Q: The site on this HEPN domain-containing protein mixes exposed leucines and tyrosines with charged side chains of both signs. How can a binder cover the greasy parts without stranding a charge away from water?

The target sequence is: MGSNENLENLLRSGGLKAEPPDRKECEGLMRSAMDRLKDAQTASLSFASRFDLAYNAAHGLALTALRLSGFRSDKRYLVFQCLVHTADVSKVQVRLFALCHERRNLAEYEGYMDEDEALLAQLLESAAQLLARVQEQMGEL

The starting minibinder is: ESEEEREEKLEKLEKFLEKFEKKMADHKKFLEELEEDIKEGKKKKGKGKDDEKLKELEEELKAAKLLYKMYQREVERLRKLIEKVKEED

Predicted starting complex, target first:
């Protein structure tokens, strides 16, 4: 009731669009995210490359959870915000994804990204936990 | 770098700083609410409350404190960057 109500409110406000789940699409999104997480652990890559891979994996998994819930959104920030409802992700982890999102936006503006291995480690851990959650959801369908 | 380019860069950086500061402040309120929830849960220990639930809240608090430090670091970095841009002529 509560999670469905919050997503329905976003649908009514235009933040989300209703669209039936598509298993082939979701499997593709999840597989791509898994590949990115694996690549992000390649130590020879620059910090910026590893962060981009980890961030895009997290976003792809968040989008998968939203798509499995029967919604779609072009807004990356909103896709992450929905995770409390779409994948029962903790508010702290959603806030971590929000920080990473803003950090990425700033880096795109600046043209570079200062190294922060602690942030990347937390992003990778949170993305791995999200992957496990999405895999469980995919198996239920 | 022209003065117009520096002013435009500074305006954009100030908007990013405002965003980070708002998120940090909102997170601080969340952290304070979580601390209050844990305090309340400890008062009710033994009244049918699950010790597992309290343990989960305490783990969430640890993660929330770590995230707050990350917000603080990002805000401080951005403030220093803005000061540096202001000092370049």
């Amino acid at each position: 009731m509560g999670s469905n109500e919050n997503l329905e409110n976003l649908l009514r406000s235009g933040g989300l669009k209703a669209e039936p789940p598509d298993r082939k699409e979701c499997e593709g999104l999840m597989r791509s995210a898994m590949d990115r997480l694996k690549d992000a652990q390649t130590a020879s890559l620059s910090f910026a490359s590893r962060f981009d891979l980890a961030y895009n994996a997290a976003h792809g998994l968040a989008l998968t959870a939203l798509r499995l819930s029967g919604f779609r959104s072009d807004k990356r920030y909103l896709v992450f915000q929905c995770l409390v409802h779409t994948a029962d992700v903790s508010k702290v982890q959603v806030r971590l994804f929000a920080l990473c999102h803003e950090r990425r936006n700033l880096a795109e503006y600046e043209g570079y990204m200062d190294e922060d291995e602690a942030l990347l480690a937390q992003l990778l851990e949170s993305a791995a936990q999200l992957l496990a959650r999405v895999q469980e959801q995919m198996g239920e369908l | 770098e022209s003065e117009e380019e520096r002013e435009e860069k500074l305006e954009k950086l100030e908007k990013f700083l405002e965003k980070f500061e708002k998120k940090m402040a909102d997170h601080k309120k969340f952290l304070e609410e979580l601390e209050e929830d844990i305090k309340e849960g400890k008062k009710k220990k033994g009244k049918g409350k699950d010790d597992e639930k309290l343990k989960e809240l305490e783990e969430e608090l640890k993660a929330a404190k770590l995230l707050y430090k990350m917000y603080q670091r990002e805000v401080e970095r951005l403030r220093k960057l803005i000061e540096k841009v202001k000092e370049e002529d």

A: The starting design lays two helices against the site. Each variant is compared with the reference, meaning the best design so far. Every structure here, like every gain, loss or tie, is a computational estimate rather than a measurement.

Q: What do the binder swaps F20V, D26Y and E60L do?

A: Predicted affinity decreases sharply. On the first helix, V20 loses the phenylalanine's packing against target L99 and E102, and Y26 replaces a salt bridge to target R95 with a hydrogen bond. On the second, L60 reaches target R95 and L96 as well as V92. The binder also sits differently, and no single swap can be blamed.

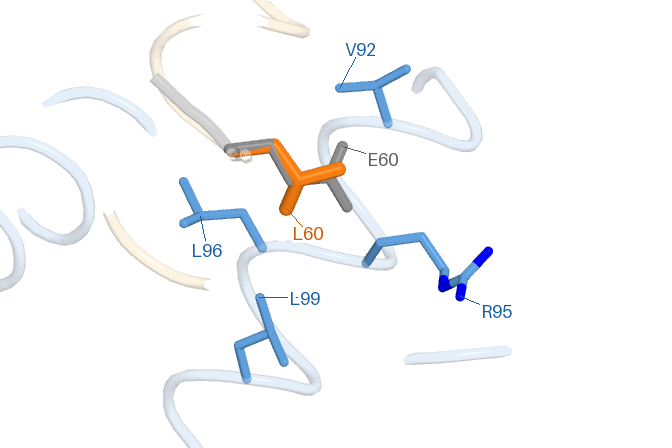
E60L near target V92, R95, L96 and L99, with the old binder laid onto the new pose, the old side chain gray, the new one orange and target residues blue. Dashes in these pictures mark polar contacts in a single prediction; some don't hold up in repeat predictions, and the text doesn't count them.

Q: How about K19L, Y71D and L81P?

A: The predicted effect is strongly negative. L19 touches target E102 but cannot keep the salt bridge. D71 loses the hydrogen bond to target R95's backbone and most of the packing on L99. P81 gives up faint contacts with target E110 and Y112, and proline may also disturb the second helix.

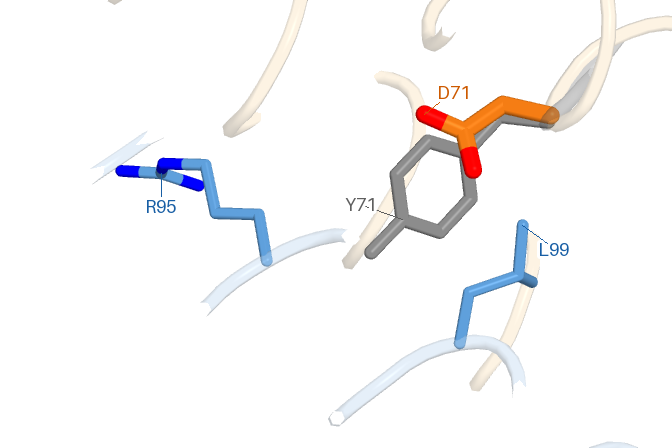
Y71D beside target R95 and L99.

Q: And R73G alone?

A: It scores level with the reference. Glycine removes the second helix's salt bridge to target D116, which suggests that this pair contributes little. The swap is not kept.

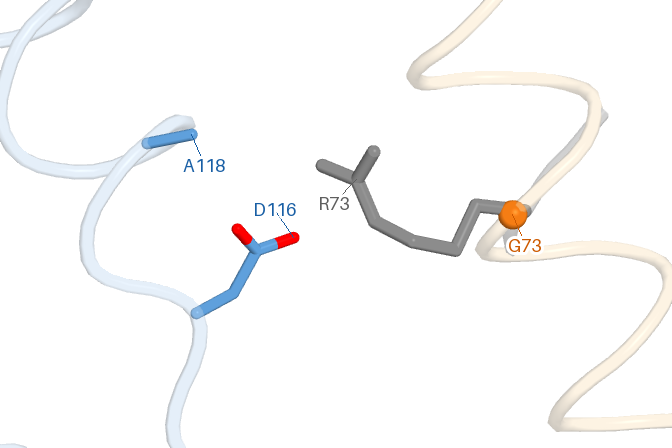
R73G beside target D116 and A118.

Q: What happens with F16K?

A: The modelled interaction gets much weaker. F16, on the first helix, lies against target N105, L106 and Y109, whereas lysine holds only L106. Contacts farther along the binder rearrange too. A flexible, charged chain is probably a poor substitute for a broad ring on this largely nonpolar patch.

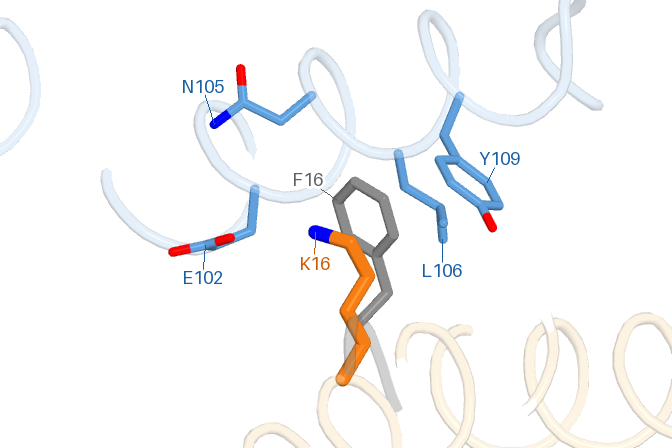
F16K with target E102, N105, L106 and Y109.

Q: What about K9Q?

A: The predicted effect is neutral. Early in the first helix, glutamine rests on target Y109, which lysine only grazes, but the closer contact brings no evident benefit. The starting design remains the reference.

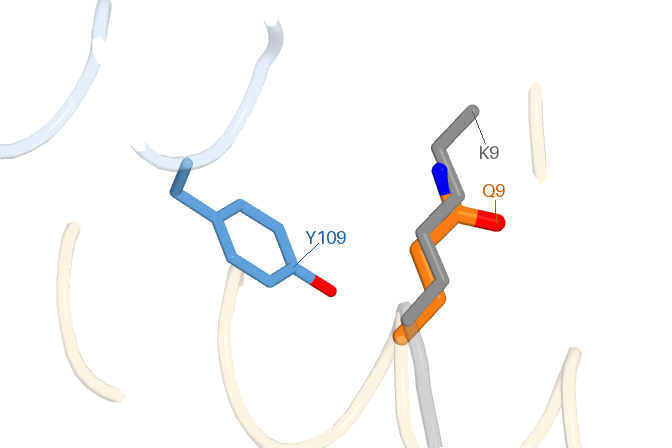
K9Q next to target Y109.

Q: How does H27R fare?

A: It scores far below the reference. H27, on the first helix, leans against target R95, so arginine there could set two positive charges side by side. That is only an inference, because the variant cannot be placed reliably on the target.

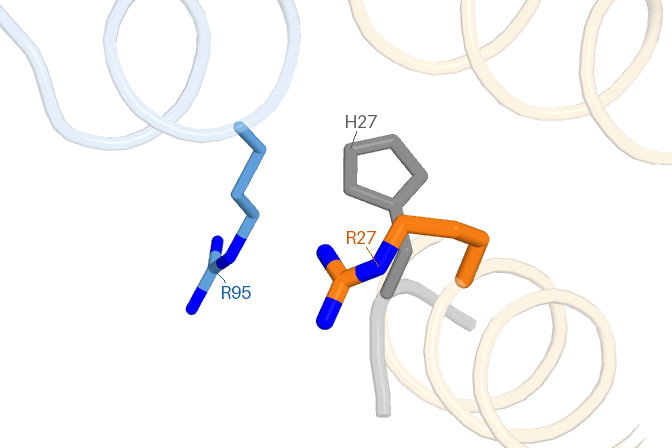
H27R with target R95.

Q: What does L81K do?

A: Predicted affinity increases. Late in the second helix, leucine only brushes target E110 and Y112. Lysine lies along E110, forms salt bridges with it and target D114, and hydrogen-bonds to Y112, so a positive charge seems to suit this acidic corner. Binder R77 switches from those two acids to target D116, while binder L13 eases off target Y109. This variant becomes the reference.

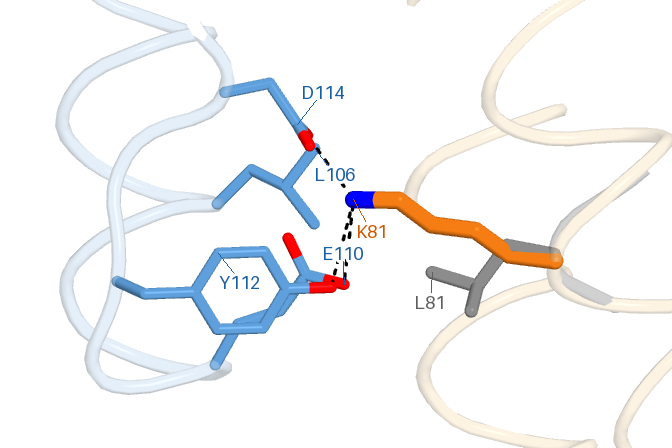
L81K among target L106, E110, Y112 and D114.

Q: What comes of E74F, R77V and L78N?

A: The modelled interaction weakens greatly. F74 gains nonpolar contacts with target L99, M113 and L119 but loses the salt bridge to R103. V77 trades target D114 and D116 for M113, and N78 nearly lets go of target L106. Putting a polar group against that leucine may be costly, though the swaps are not separated.

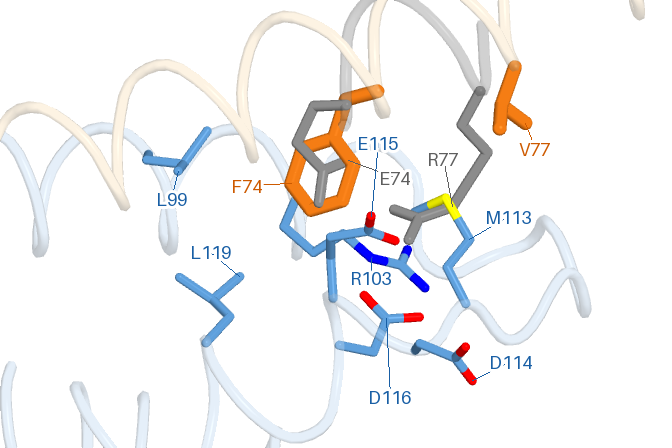
E74F and R77V near target L99, R103, M113, D114, D116 and L119.

Q: And E8M, L67D and M70Y?

A: The predicted effect is large and negative. M8 loses a faint touch on target Y109. On the second helix, D67 exchanges packing on target R95 and L96 for a salt bridge to R95, and Y70 leaves target A118, L119 and Q122 for L99. The binder shifts, taking its K12 and F16 off target Y109. One possible cause is the new charge at a formerly hydrophobic contact.

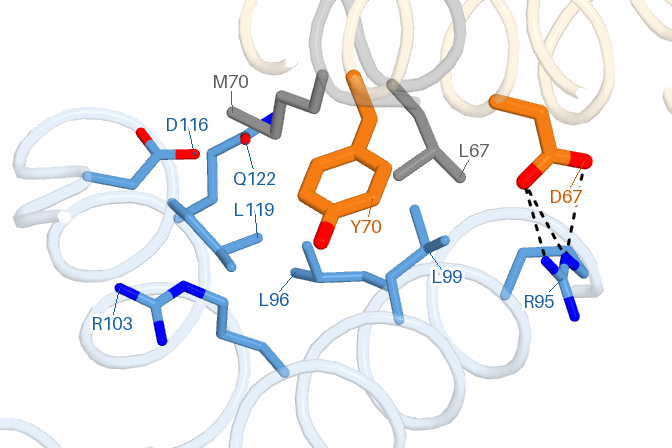
M70Y and L67D near target R95, L96, L99, L119 and Q122.

Q: Where do K12Y, K23L and K81L land?

A: They score below the reference. Y12 still contacts target Y109, and L23 keeps target E102 but loses a hydrogen bond to target Y77. L81 gives up the lysine's salt bridges and hydrogen bond. Since this reverses a swap that helps on its own, it probably explains at least part of the decline.

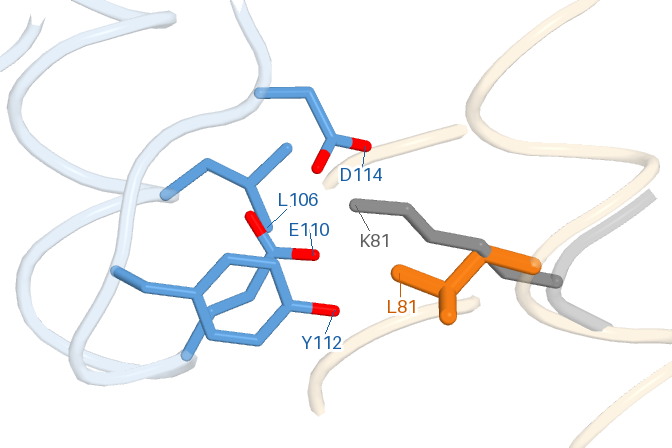
K81L among target L106, E110, Y112 and D114.

Q: What is the effect of R77Y in the binder?

A: Predicted affinity decreases. Tyrosine settles against target M113 and D114 but lacks arginine's salt bridge to D116, and binder K81 loses its packing on target E110 and its hydrogen bond to Y112. A bulky ring may fit poorly among the polar contacts around this target loop.

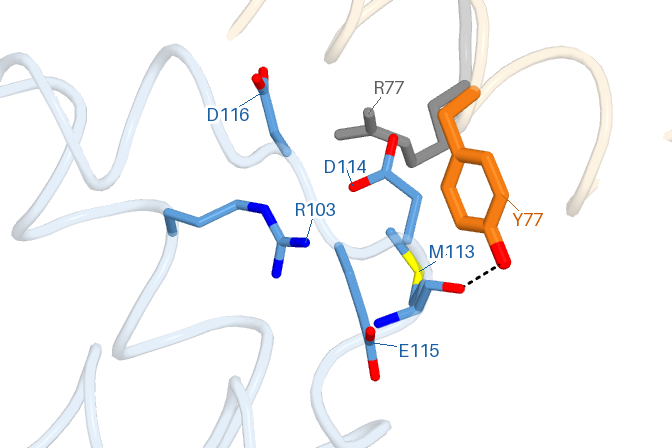
R77Y beside target R103, M113, D114 and D116.

Q: How about M70F?

A: Predicted affinity is essentially unchanged. Phenylalanine keeps methionine's contacts with target A118, L119 and Q122 and adds L99, while binder K81 loses its hydrogen bond to target Y112. Either hydrophobic side chain appears to serve, and the reference keeps methionine.

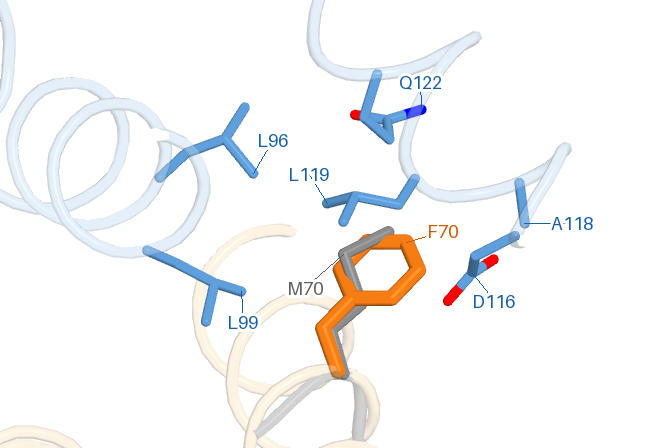
M70F with target L99, A118, L119 and Q122.

Q: And A63L?

A: The modelled interaction is about as strong as before. Alanine on the second helix scarcely reaches target V92, whereas leucine meets V92, Q93 and Q122. Polar contacts elsewhere are both made and broken, and the added packing yields no net gain, so alanine stays.

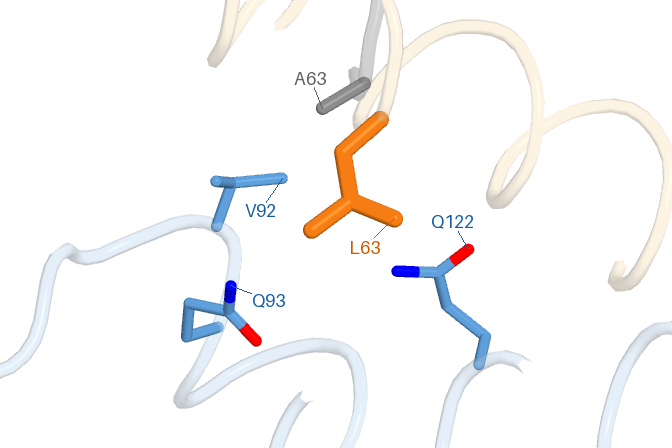
A63L with target V92, Q93 and Q122.

Q: What do L13E, F20L and L67P do together?

A: Predicted affinity decreases steeply. In the reference, L13 sits loosely by target L106, Y109 and E110, F20 covers target L99 and E102, and L67 covers target R95 and L96. The variant has no trustworthy placement, so its contacts cannot explain the result, although proline within the second helix is a plausible suspect.

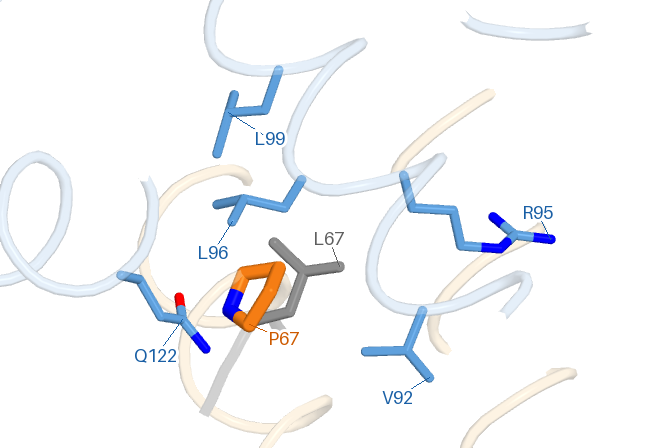
L67P with target V92, R95, L96 and L99.

Q: What about E8Y, F20H and M70Y?

A: The predicted effect is negative. Y8, like the glutamate, only skims target Y109. Y70 retains methionine's partners and adds a hydrogen bond to target A118's backbone, but H20 keeps only target E102, losing L99. The more polar ring at binder position 20 may be responsible, though it is not changed alone.

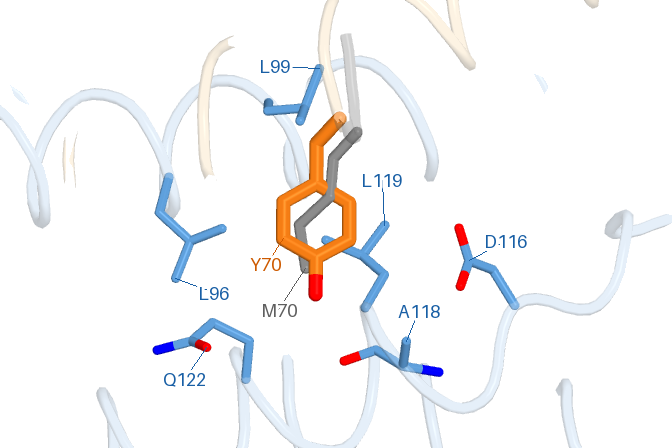
M70Y near target A118, L119 and Q122.

Q: How do L66E, Y71A and E74K fare?

A: The modelled interaction gets weaker. E66 drops the contact with target Q122, and A71 loses the hydrogen bond to target R95's backbone and hardly reaches L99. K74 pairs with target D114 but puts a positive charge beside R103, while binder R77 loses target D114 and D116. Both lost packing and repulsion could contribute.

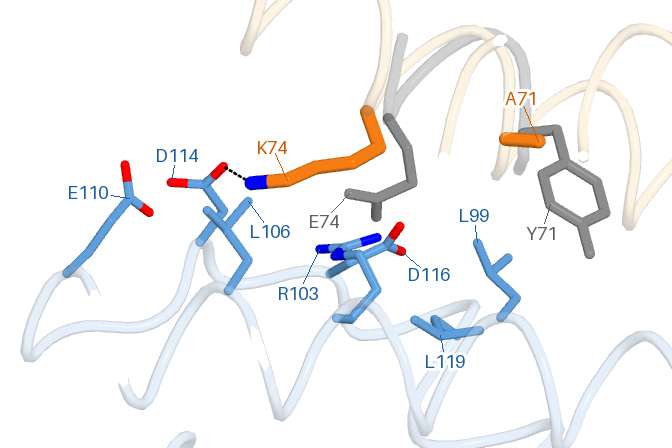
E74K and Y71A near target L99, R103, D114 and D116.

Q: What happens with K19T, E74I and R77E?

A: The variant scores about even with the reference and is not kept. Binder position 19 stays marginal to target E102. I74 gives up the salt bridge to target R103 but packs against it and L99. E77 takes over that bridge and hydrogen-bonds to the backbone of target M113 and D114. These gains may offset the lost pairing with target D116 and the loosening of binder K81.

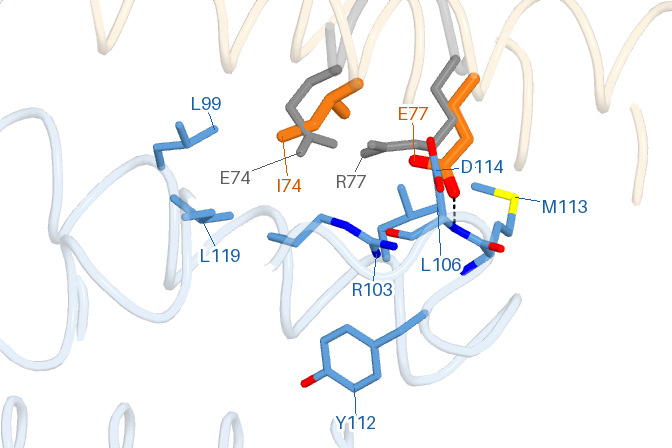
R77E and E74I near target L99, R103, M113 and D114.

Q: And L67V, E74I and V75I?

A: The modelled interaction gets stronger, making this the new reference. V67 keeps target L96 but releases R95, and position 75 has no stable target contact before or after. I74 again lies against target L99 and R103, giving up a salt bridge but removing a negative charge near target D116. Binder F20 moves from target L99 to L106. Isoleucine plausibly suits the nonpolar surface facing position 74, but the credit belongs to the three swaps together.

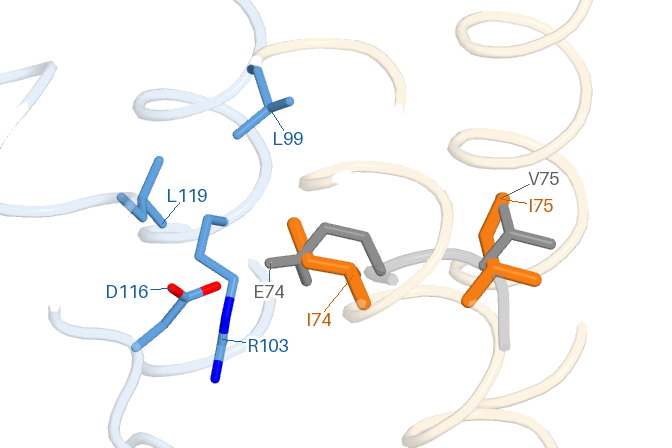
E74I and V75I with target L99, R103, D116 and L119.

Q: What do M70F, K80R and D89S do?

A: The predicted effect is neutral, and the reference stands. F70 adds target L99 and A118 to methionine's contacts with L96, L119 and Q122, again without benefit. Binder position 80, on the second helix, and position 89, in the tail, make no lasting target contact in either form.

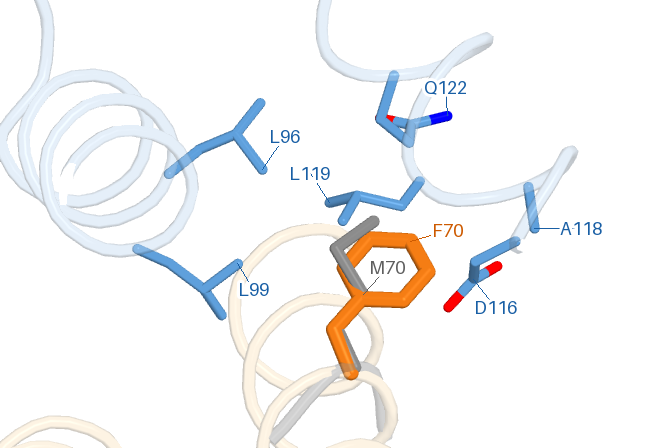
M70F among target L96, L99, A118, L119 and Q122.

Q: Which design comes out best overall?

A: The one carrying L67V, E74I, V75I and L81K. It scores above the starting design, and its interface is predicted with confidence.

Its sequence is: ESEEEREEKLEKLEKFLEKFEKKMADHKKFLEELEEDIKEGKKKKGKGKDDEKLKELEEELKAAKLVYKMYQRIIERLRKKIEKVKEED

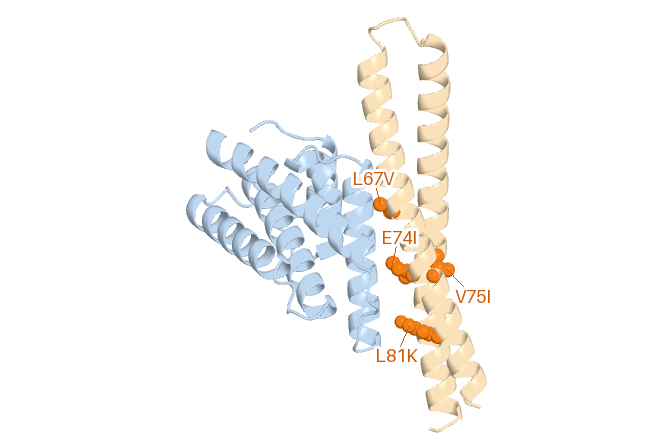
The whole final complex, with the target pale blue, the binder pale orange and the side chains that differ from the start as orange spheres.

Q: So what does this target want from a binder?

A: On the first helix, the predictions favor phenylalanine at 16, over target N105, L106 and Y109, and histidine at 27, against target R95. Binder F20 also looks worth keeping, although it is only ever replaced alongside other swaps.

On the second helix, they favor a largely hydrophobic strip of V67, M70, Y71, I74 and L78, facing target L96, L99, L106 and L119. Beyond it, lysine at binder position 81, paired with target E110 and D114, is the only gain traced to a single swap. Binder positions 63 and 70 tolerate larger hydrophobic side chains, and the salt bridge from 73 appears dispensable.

The predictions argue against lysine at binder position 16, arginine at 27 and tyrosine at 77. Less directly, the combined swaps warn against prolines in the second helix and against aspartate or asparagine in its hydrophobic strip. Extra contacts alone do not reliably raise predicted affinity; what the models seem to favor is nonpolar cover over the target's leucines and a positive charge at its acidic edge.